# Designing a minibinder for a DUF3489 domain-containing protein

The target is a DUF3489 domain-containing protein from Alphaproteobacteria.

Target sequence: MAKFKLTDIHKLILSAAATRPDGNLLPPPEGLGELSEMLRTSYGELLQHKFAMEVETGDQTQVWRIGEGKTFGLIITDKGKAAAGEVQPPTAKPVKKIDMVLDMLRREQGATLAELIDATGWLPHTTRAALTGLRKKGHILEKATRDGATCYATMAVA

Starting binder sequence: GSDDDDDDRNFRIMRRFKRYSRRAREGRLTPREQREGFRLMQRNSYNPRLKAYMREFLRALLAQYARLAAAQ

Modelled complex:
């Protein structure tokens, strides 16, 4: 009696289908075909749990399976549309110094310790302690070298 | 060893995902960028250090599709 939970891939398939006038789940969202073996399982799960339904199709780009002398595609159901509608937009910008640090760490280039010190006005050891504190709170801090200096980057904690 | 080269590679890939995620949140991710994001996910699916960045890319892309669906 395990409950089925939608993955991010399921939600992406459903969300893309919801943007289509006919509600087709196929073709996959642009580029998702790079994950091809995972996709067949994901489509099958959506069908099994009634987020999608089979319909006969003559369009080869929409074919999910061949059987009974026919070709079938997949169309999003009302259940599928409801699941797709649960996606929320990103949040507003922070105002505190620690939130400024997080914003800098989220930048494409990340931030060096020197850049963080300059931005916050903190002492070097205070800045290092803040990074340690972020790790303890669950933030993932990745390290790299940029021009001979350690550079940090992260994603927001979900 | 070669850990510095791996860190630099991982950091470059993180920057790519951050750019794509930002553009998706802004509603500006192009189909080419979307394809490249999924190619990067496939090439790096084994790498736990990139897992959170791949997840954020998917969530940002979901938000873009939700906006497109609402505009229908």
């Amino acid at each position: 009696m395990a409950k089925f939970k939608l993955t991010d891939i399921h939600k992406l398939i459903l969300s893309a289908a919801a943007t289509r006038p006919d509600g087709n789940l196929l073709p996959p969202p642009e580029g998702l075909g790079e994950l091809s073996e995972m996709l067949r399982t994901s489509y099958g799960e959506l069908l099994q749990h009634k987020f999608a339904m089979e319909v006969e199709t003559g369009d080869q780009t929409q074919v999910w399976r061949i059987g009974e002398g026919k070709t079938f595609g997949l169309i999003i159901t009302d259940k599928g549309k409801a699941a797709a509608g649960e996606v929320q937009p990103p949040t507003a910008k922070p105002v505190k110094k620690i939130d400024m640090v997080l914003d800098m760490l989220r930048r494409e280039q990340g931030a060096t310790l020197a850049e963080l010190i300059d931005a916050t006005g903190w002492l070097p050891h205070t800045t290092r302690a803040a990074l340690t504190g972020l790790r303890k709170k669950g933030h993932i801090l990745e390290k790299a070298t940029r021009d001979g200096a350690t550079c940090y980057a992260t994603m927001a904690v979900a | 060893g070669s850990d510095d080269d791996d860190d630099d590679r991982n950091f470059r890939i993180m920057r790519r995902f951050k750019r794509y995620s930002r553009r998706a949140r802004e509603g500006r991710l192009t189909p080419r960028e979307q394809r490249e994001g999924f190619r990067l996910m496939q090439r790096n699916s084994y790498n736990p250090r990139l897992k959170a960045y791949m997840r954020e890319f998917l969530r940002a892309l979901l938000a873009q599709y939700a906006r497109l669906a609402a505009a229908q």

All structures and binding effects described here are inferred by computation, not observed in experiments.

## Aromatic side chains near the target's Leu12

Does R25Q+F38P+A66V bring about stronger binding than that of the starting design? No, predicted binding weakens. In the parent, meaning the best design so far, the binder's Phe38 rests against the target's Leu12, Gly31, Leu32 and Leu35, while its Arg25 and Ala66 touch the target's Pro90 and Val87. The candidate cannot be placed on the target with confidence. Proline removes the aromatic ring and tends to break helices, so F38P is a likely culprit, although the other two mutations may contribute.

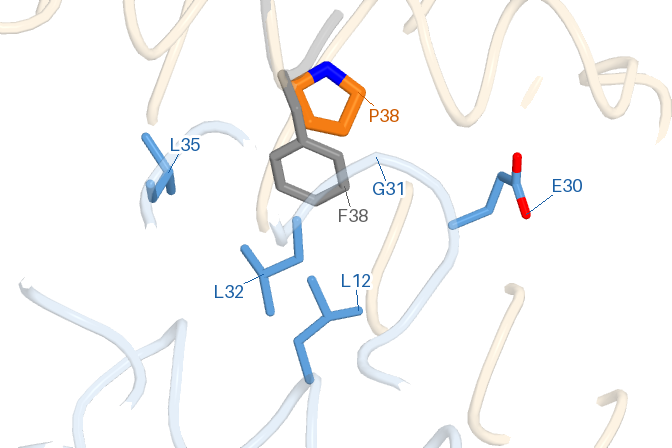
F38P is overlaid on the parent's pose near Leu12, Gly31, Leu32 and Leu35, with the old side chain gray, the new one orange and target residues blue. Throughout, dashed lines are the polar contacts of just the one model drawn; the text follows the consensus of the predictions, so the two can differ.

Can R49N+R59I+Y65R be regarded as beneficial for engagement of the target? No, it is predicted to be detrimental, and no reliable pose emerges. The parent's Arg49 forms a salt bridge with the target's Glu142, and its Arg59 only grazes the target. Its Tyr65 covers the target's Leu12, Ser15 and Ala16, a small, mostly nonpolar surface that would probably suit a charged arginine poorly. The loss of either the ring or the salt bridge could matter.

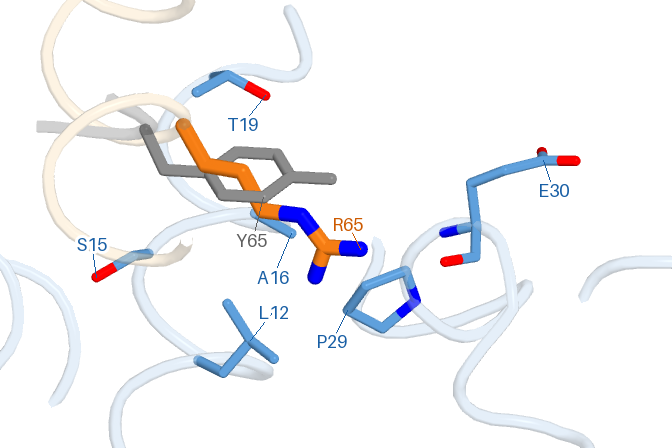
Y65R is overlaid on the parent's pose beside the target's Leu12, Ser15 and Ala16.

Does F38Y alone raise, lower or preserve binding? It lowers predicted binding and leaves the pose uncertain. Tyrosine adds only a hydroxyl to the binder's Phe38, so the site appears selective. Among the target's Leu12, Leu32 and Leu35, that polar group may lack either room or a hydrogen-bond partner.

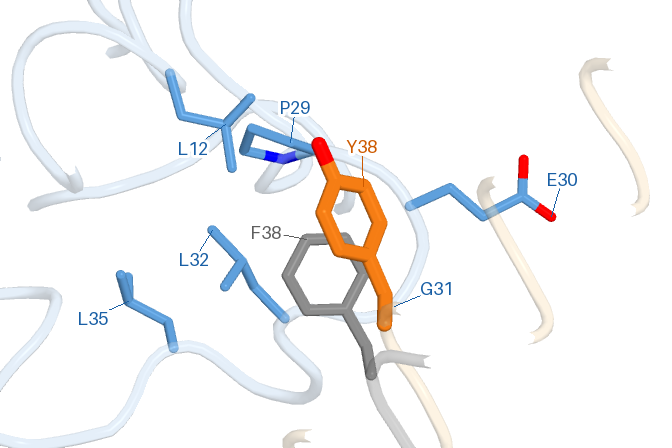
F38Y is shown with the target's Leu12, Gly31, Leu32 and Leu35.

## Contacts spread across the three helices

Is R19Y+Y53V+Q72R expected to improve, impair or maintain binding? It likely maintains it, and the parent is kept. The binder's Arg19 had touched the target's Glu108, and its Tyr53 had lain against the target's Glu142, Thr154 and Met155. Neither replacement finds a lasting partner. The new Arg72 still touches the target's Thr19, but without glutamine's hydrogen bond to the backbone. The pose shifts, bringing the binder's Arg59 to the target's Asp8 and taking its Phe11 off the target's Ala144, Cys151 and Ala153. Losing so much at no clear cost suggests that the contacts near the target's C-terminus contribute little.

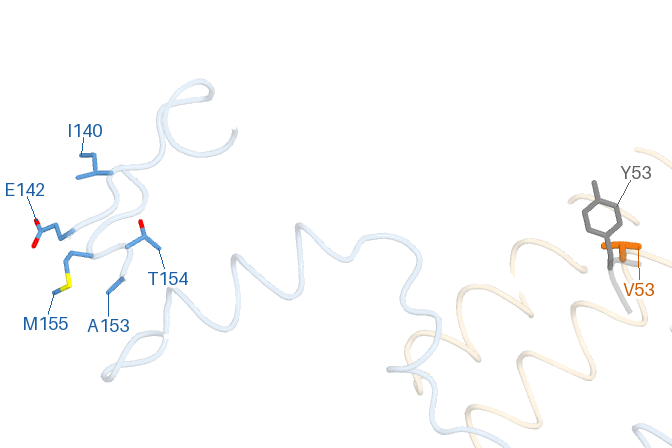
Y53V is shown with the target's Glu142, Thr154 and Met155.

Would M14L+R35E compromise the binder's hold on the target? Yes, it probably would, and the modelled placement becomes unreliable. The parent's Met14 touches the target's Glu142. Its Arg35 lies along the target's Glu30 and Gly31, forming a salt bridge with Glu30. Glutamate would replace that attraction with repulsion, a plausible explanation, though M14L is not tested separately.

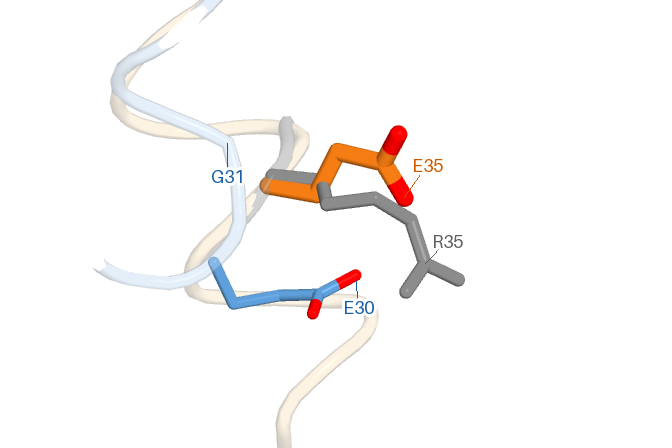
R35E is overlaid on the parent's pose next to the target's Glu30 and Gly31.

Does F38N+L62E+A66S give stronger binding than the parent's? No, binding is computed to weaken, with no dependable pose. All three mutations make nonpolar contacts polar. The binder's Phe38 and Leu62 both meet the target's Leu12, Leu62 also reaches the target's Lys11 and Val87, and the binder's Ala66 shares Val87. Covering such a surface with asparagine, glutamate and serine would probably cost their interactions with water while returning little.

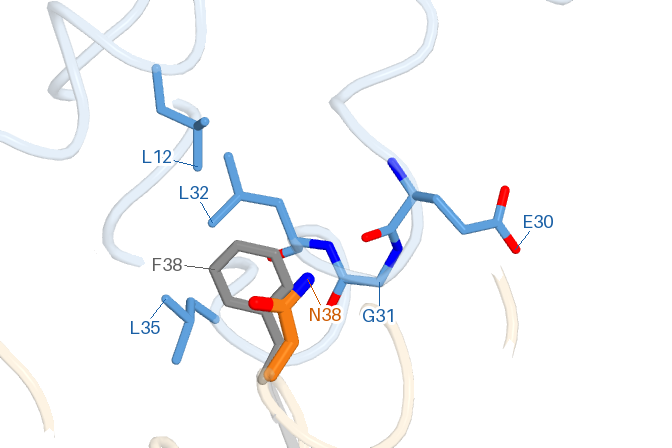
F38N is overlaid on the parent's pose among the target's Leu12, Gly31, Leu32 and Leu35.

Is E56F+R67D beneficial for engaging the target? No, it is predicted to be inconsequential, so the parent stays. The binder's Glu56 had rested on the target's Met155, yet phenylalanine, seemingly a good partner for methionine, makes no persistent contact. Binder position 67 stays at the fringe, near the target's Pro89. The pose shifts and the binder's Phe11 again leaves the target's Ala144, Cys151 and Ala153, another sign that this patch is dispensable.

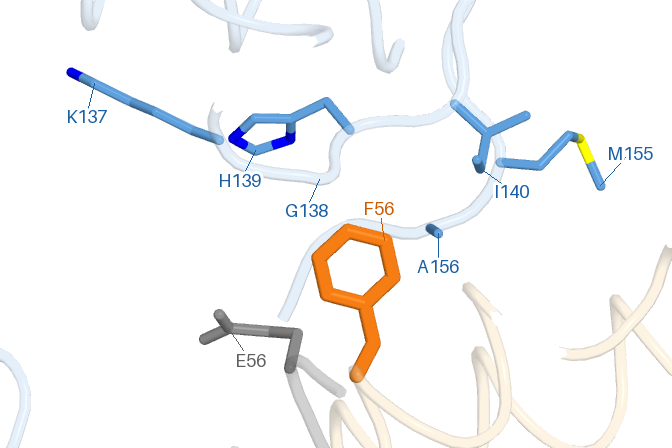
E56F is shown with the target's His139, Ile140, Met155 and Ala156.

## Charged and polar positions

What does K18E+R39I do to binding: raise, lower or preserve it? It preserves predicted binding, and neither mutation is carried forward. The parent's Lys18 hydrogen-bonds to the backbone of the target's Leu105, Arg106 and Arg107. Glutamate cannot donate those bonds and keeps no regular contact. The binder's Ile39, however, leans on the target's Glu34, which Arg39 only brushed. In the shifted pose, the binder's Arg35 gains a salt bridge to Glu34 and its Ala63 meets the target's Pro90, while its Phe11 leaves the same C-terminal patch. Gains and losses may roughly cancel.

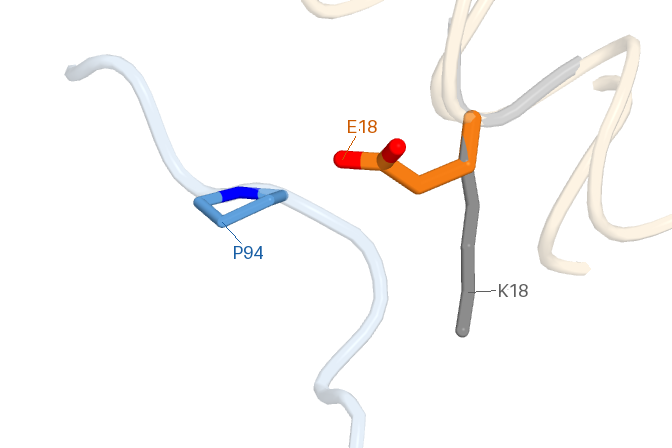
K18E is shown near the target's Pro94, with the old binder laid onto the new pose.

Is K18A+Q42R+R55S likely to improve, impair or maintain binding? It is predicted to improve it, and this candidate becomes the parent. The binder's Gln42 had hydrogen-bonded to the backbone of the target's Glu34, whereas Arg42 lies against that residue and pairs with its negative charge. The binder's Ala18 gives up lysine's hydrogen bonds and only skims the target's Met100 and Ala119. Its Ser55, like the arginine before it, hardly reaches the target's Asp8.

Helix 1 of the binder also finds new partners as the pose shifts. Its Phe11 trades the C-terminal patch for the target's Met104, its Asp7 meets the target's Arg107, and its Asp8 hydrogen-bonds to the target's Gln109. The new salt bridge and this rearrangement could both help, but no single mutation can be credited.

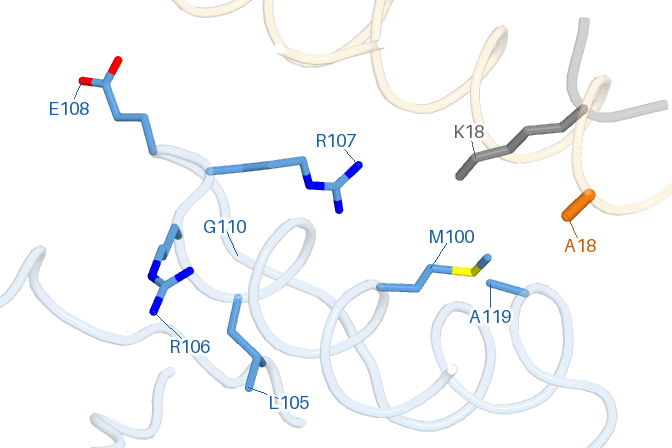
K18A is shown with the target's Met100, Leu105, Arg106, Arg107 and Ala119.

Would D6E loosen the binder's hold? That is unlikely; the predicted hold stays about the same, and the parent is retained. Neither aspartate nor the longer glutamate engages the target consistently from binder position 6, and the charge is unchanged. A distant contact between the binder's Arg59 and the target's Ala92 disappears without evident cost.

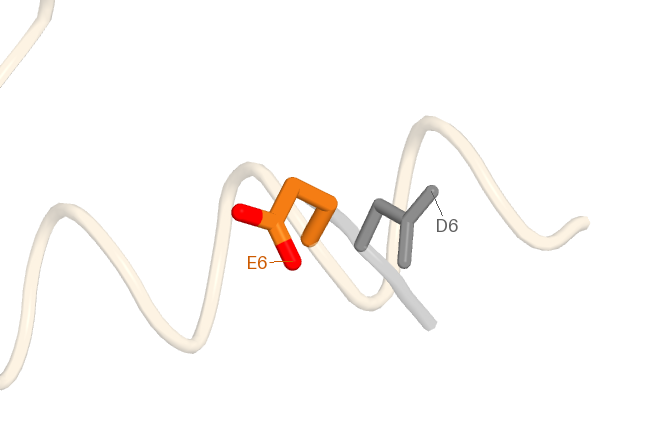
D6E is shown with no target residue close enough to be drawn.

Does R59D+A63R bring about stronger binding? No, predicted binding weakens sharply, and the candidate has no trustworthy pose. In this parent, the binder's Arg59 forms a salt bridge with the target's Asp8 and touches its Ala92, while the binder's Ala63 sits against the target's Pro90. Aspartate would face a like charge, and a long arginine might not fit where alanine did. Either effect could explain the loss.

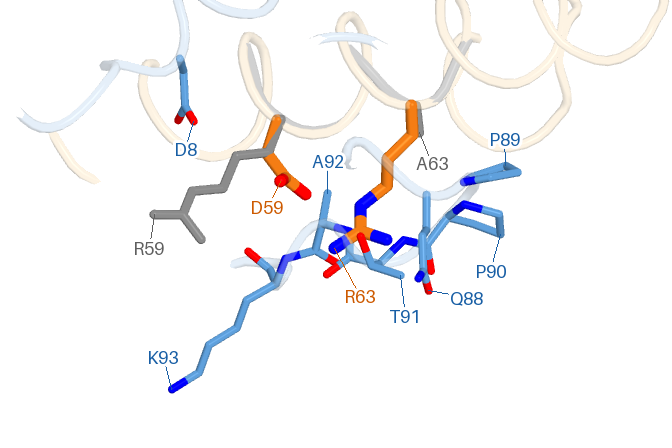
R59D and A63R are overlaid on the parent's pose near the target's Asp8, Pro90 and Ala92.

## The target's Glu30 loop and the Met104 surface

Can Q34H+F38S be considered beneficial for target engagement? No, it is computed to be highly detrimental, leaving the placement in doubt. The parent's Gln34 hydrogen-bonds to the backbone of the target's Glu30, and the more rigid histidine may not reproduce that geometry. Its Phe38 now spans the target's Gly31, Leu32, Glu34 and Leu35, far more than serine could cover. The result agrees with the earlier replacements of Phe38, though it does not isolate that position.

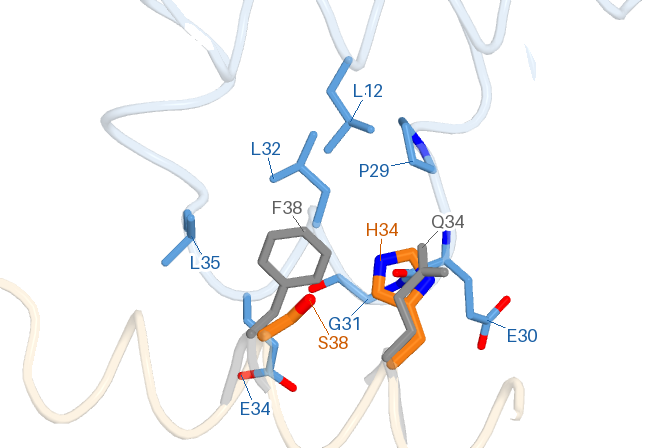
Q34H and F38S are overlaid on the parent's pose by the target's Glu30, Gly31, Leu32, Glu34 and Leu35.

Does R35I+L68A raise, lower or preserve binding? It greatly lowers predicted binding, and no convincing pose remains. Isoleucine cannot keep the salt bridge between the binder's Arg35 and the target's Glu30, and its branched shape is less suited to a helix. The binder's Leu68 has only a glancing contact with the target's Thr19, so R35I is the likelier cause. Together with the R35E candidate, this hints that position 35 needs its positive charge.

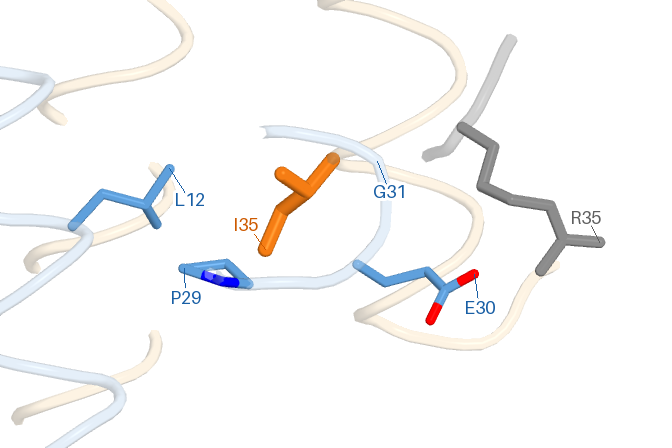
R35I is overlaid on the parent's pose beside the target's Pro29, Glu30 and Gly31.

Should F11L+A69I be expected to improve, impair or maintain binding? It likely impairs it severely, and the model cannot settle on a pose. The parent's Phe11 lies against the target's Met104 and Glu115, and leucine offers a smaller surface than the flat ring. The binder's Ala69 is just within reach of the target's Thr19, where isoleucine might cause crowding. The two explanations cannot be told apart here.

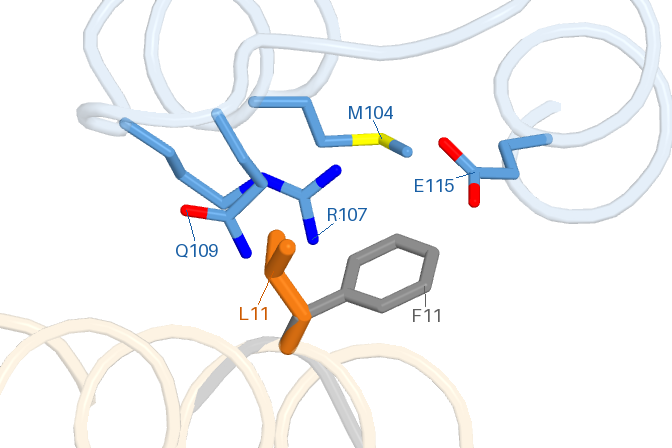
F11L is overlaid on the parent's pose near the target's Met104 and Glu115.

## Around the target's Leu35 and its first helix

Would P31R+R42Y+Q72A compromise the hold on the target? Yes, it is predicted to weaken it. The binder's Arg31 adds a salt bridge to the target's Glu30, which proline merely touched, and its Met14 gains contact with the target's Asp103. But the binder's Tyr42 rests on the target's Leu35 in place of arginine's salt bridge to Glu34, and its Ala72 loses the hydrogen bond and contact with the target's Thr19. The binder's Phe38 also parts from Glu34 and Leu35, and its Arg39 from Glu34. One new charge pair apparently cannot offset these losses.

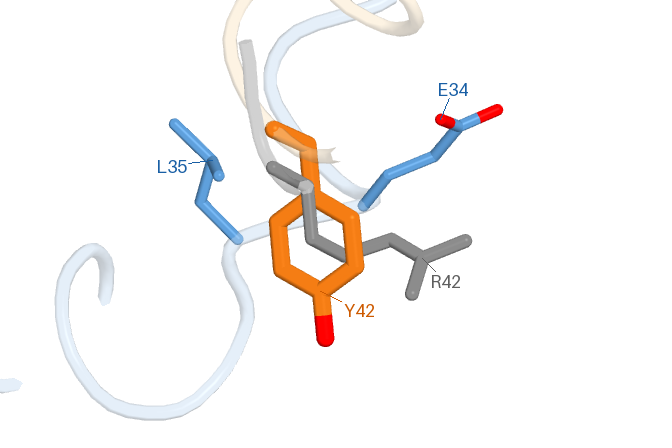
R42Y is shown with the target's Glu34 and Leu35.

Does S45M+L68Q produce stronger binding than the parent's? Yes, stronger binding is predicted, and both mutations pass into the new parent. Ser45, in the loop after the binder's helix 2, had no regular partner, but the longer, nonpolar methionine reaches the target's Met38. The binder's Gln68 loses leucine's faint contact with the target's Thr19. The added nonpolar contact may explain the gain, though S45M is not tested alone. The improvement comes even though the binder's Arg59 loses its salt bridge to the target's Asp8 and its Gln72 no longer nestles against Thr19.

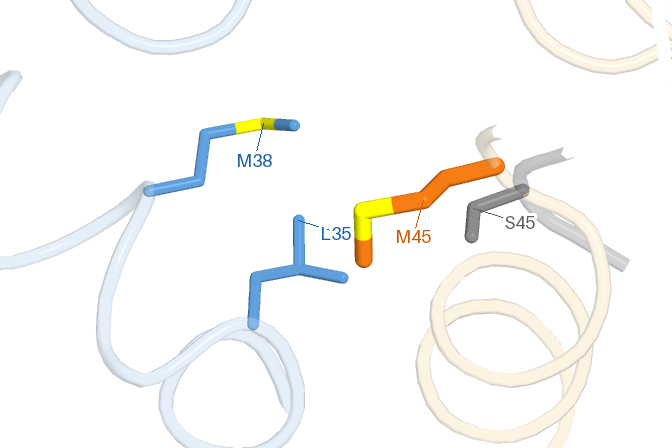
S45M is shown with the target's Leu35 and Met38.

Can L62T be regarded as beneficial for engagement of the target? Yes, the predicted benefit is large, and the mutation is kept. The binder's Leu62 had touched the target's Asp8, Lys11 and Leu12, and the smaller threonine retains only the last two. The pose shifts: the binder's Phe38 regains the target's Leu12, its Arg59 recovers the salt bridge to the target's Asp8, and its Tyr65 reaches the target's Thr19. Its Pro31 lets go of the target's Glu30. A compact, uncharged side chain may let helix 3 seat better, with threonine's methyl group preserving some nonpolar contact.

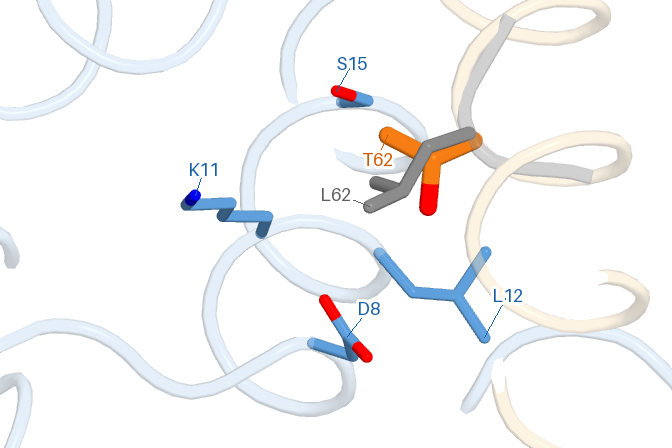
L62T is shown with the target's Asp8, Lys11, Leu12 and Ser15, with the old binder laid onto the new pose.

## What this target wants from a binder

The best design carries K18A+Q42R+S45M+R55S+L62T+L68Q. Its predicted binding is far better than the starting design's, and its interface is modelled with confidence.

Final binder sequence: GSDDDDDDRNFRIMRRFARYSRRAREGRLTPREQREGFRLMRRNMYNPRLKAYMSEFLRALTAQYARQAAAQ

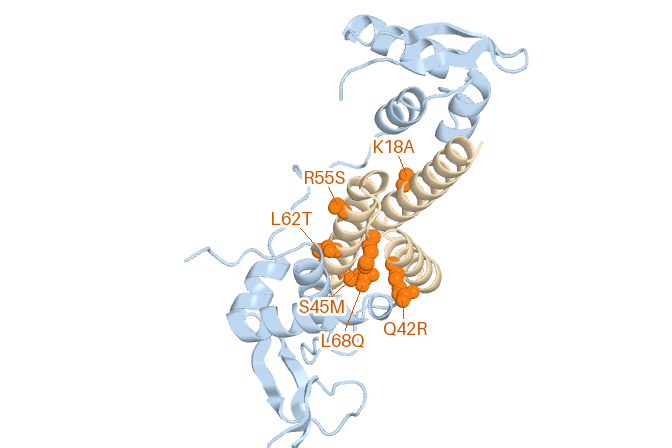
The final complex has the target in pale blue and the binder in pale orange, with side chains that differ from the start as orange spheres.

The predictions favor a mostly nonpolar core around the target's Leu12 and Leu35. On the binder, that means phenylalanine at 38, where even tyrosine is disfavored, and a compact threonine at 62. The binder's Leu58, Leu61 and Tyr65 cover the target's first helix, while its Met41 and Met45 rest on Leu35 in the final model.

Around that core, the predictions favor binder arginines facing the target's acidic residues: Arg35 with Glu30, Arg59 with Asp8, and Arg42 with Glu34, which in the final model it holds through a backbone hydrogen bond. The binder's Gln34 and Gln72 bond to the target backbone at Glu30 and Thr19, its Phe11 covers the target's Met104, and its Asp8 pairs with the target's Arg107. Support for these positions comes from modelled contacts and combined mutations, so their individual importance is less certain.

The predictions argue against replacing the binder's Phe38, putting charges into the core, or placing acidic side chains at binder positions 35 and 59. Added bulk at 63 or 69 is also suspect, while the starting contacts near the target's C-terminus appear expendable.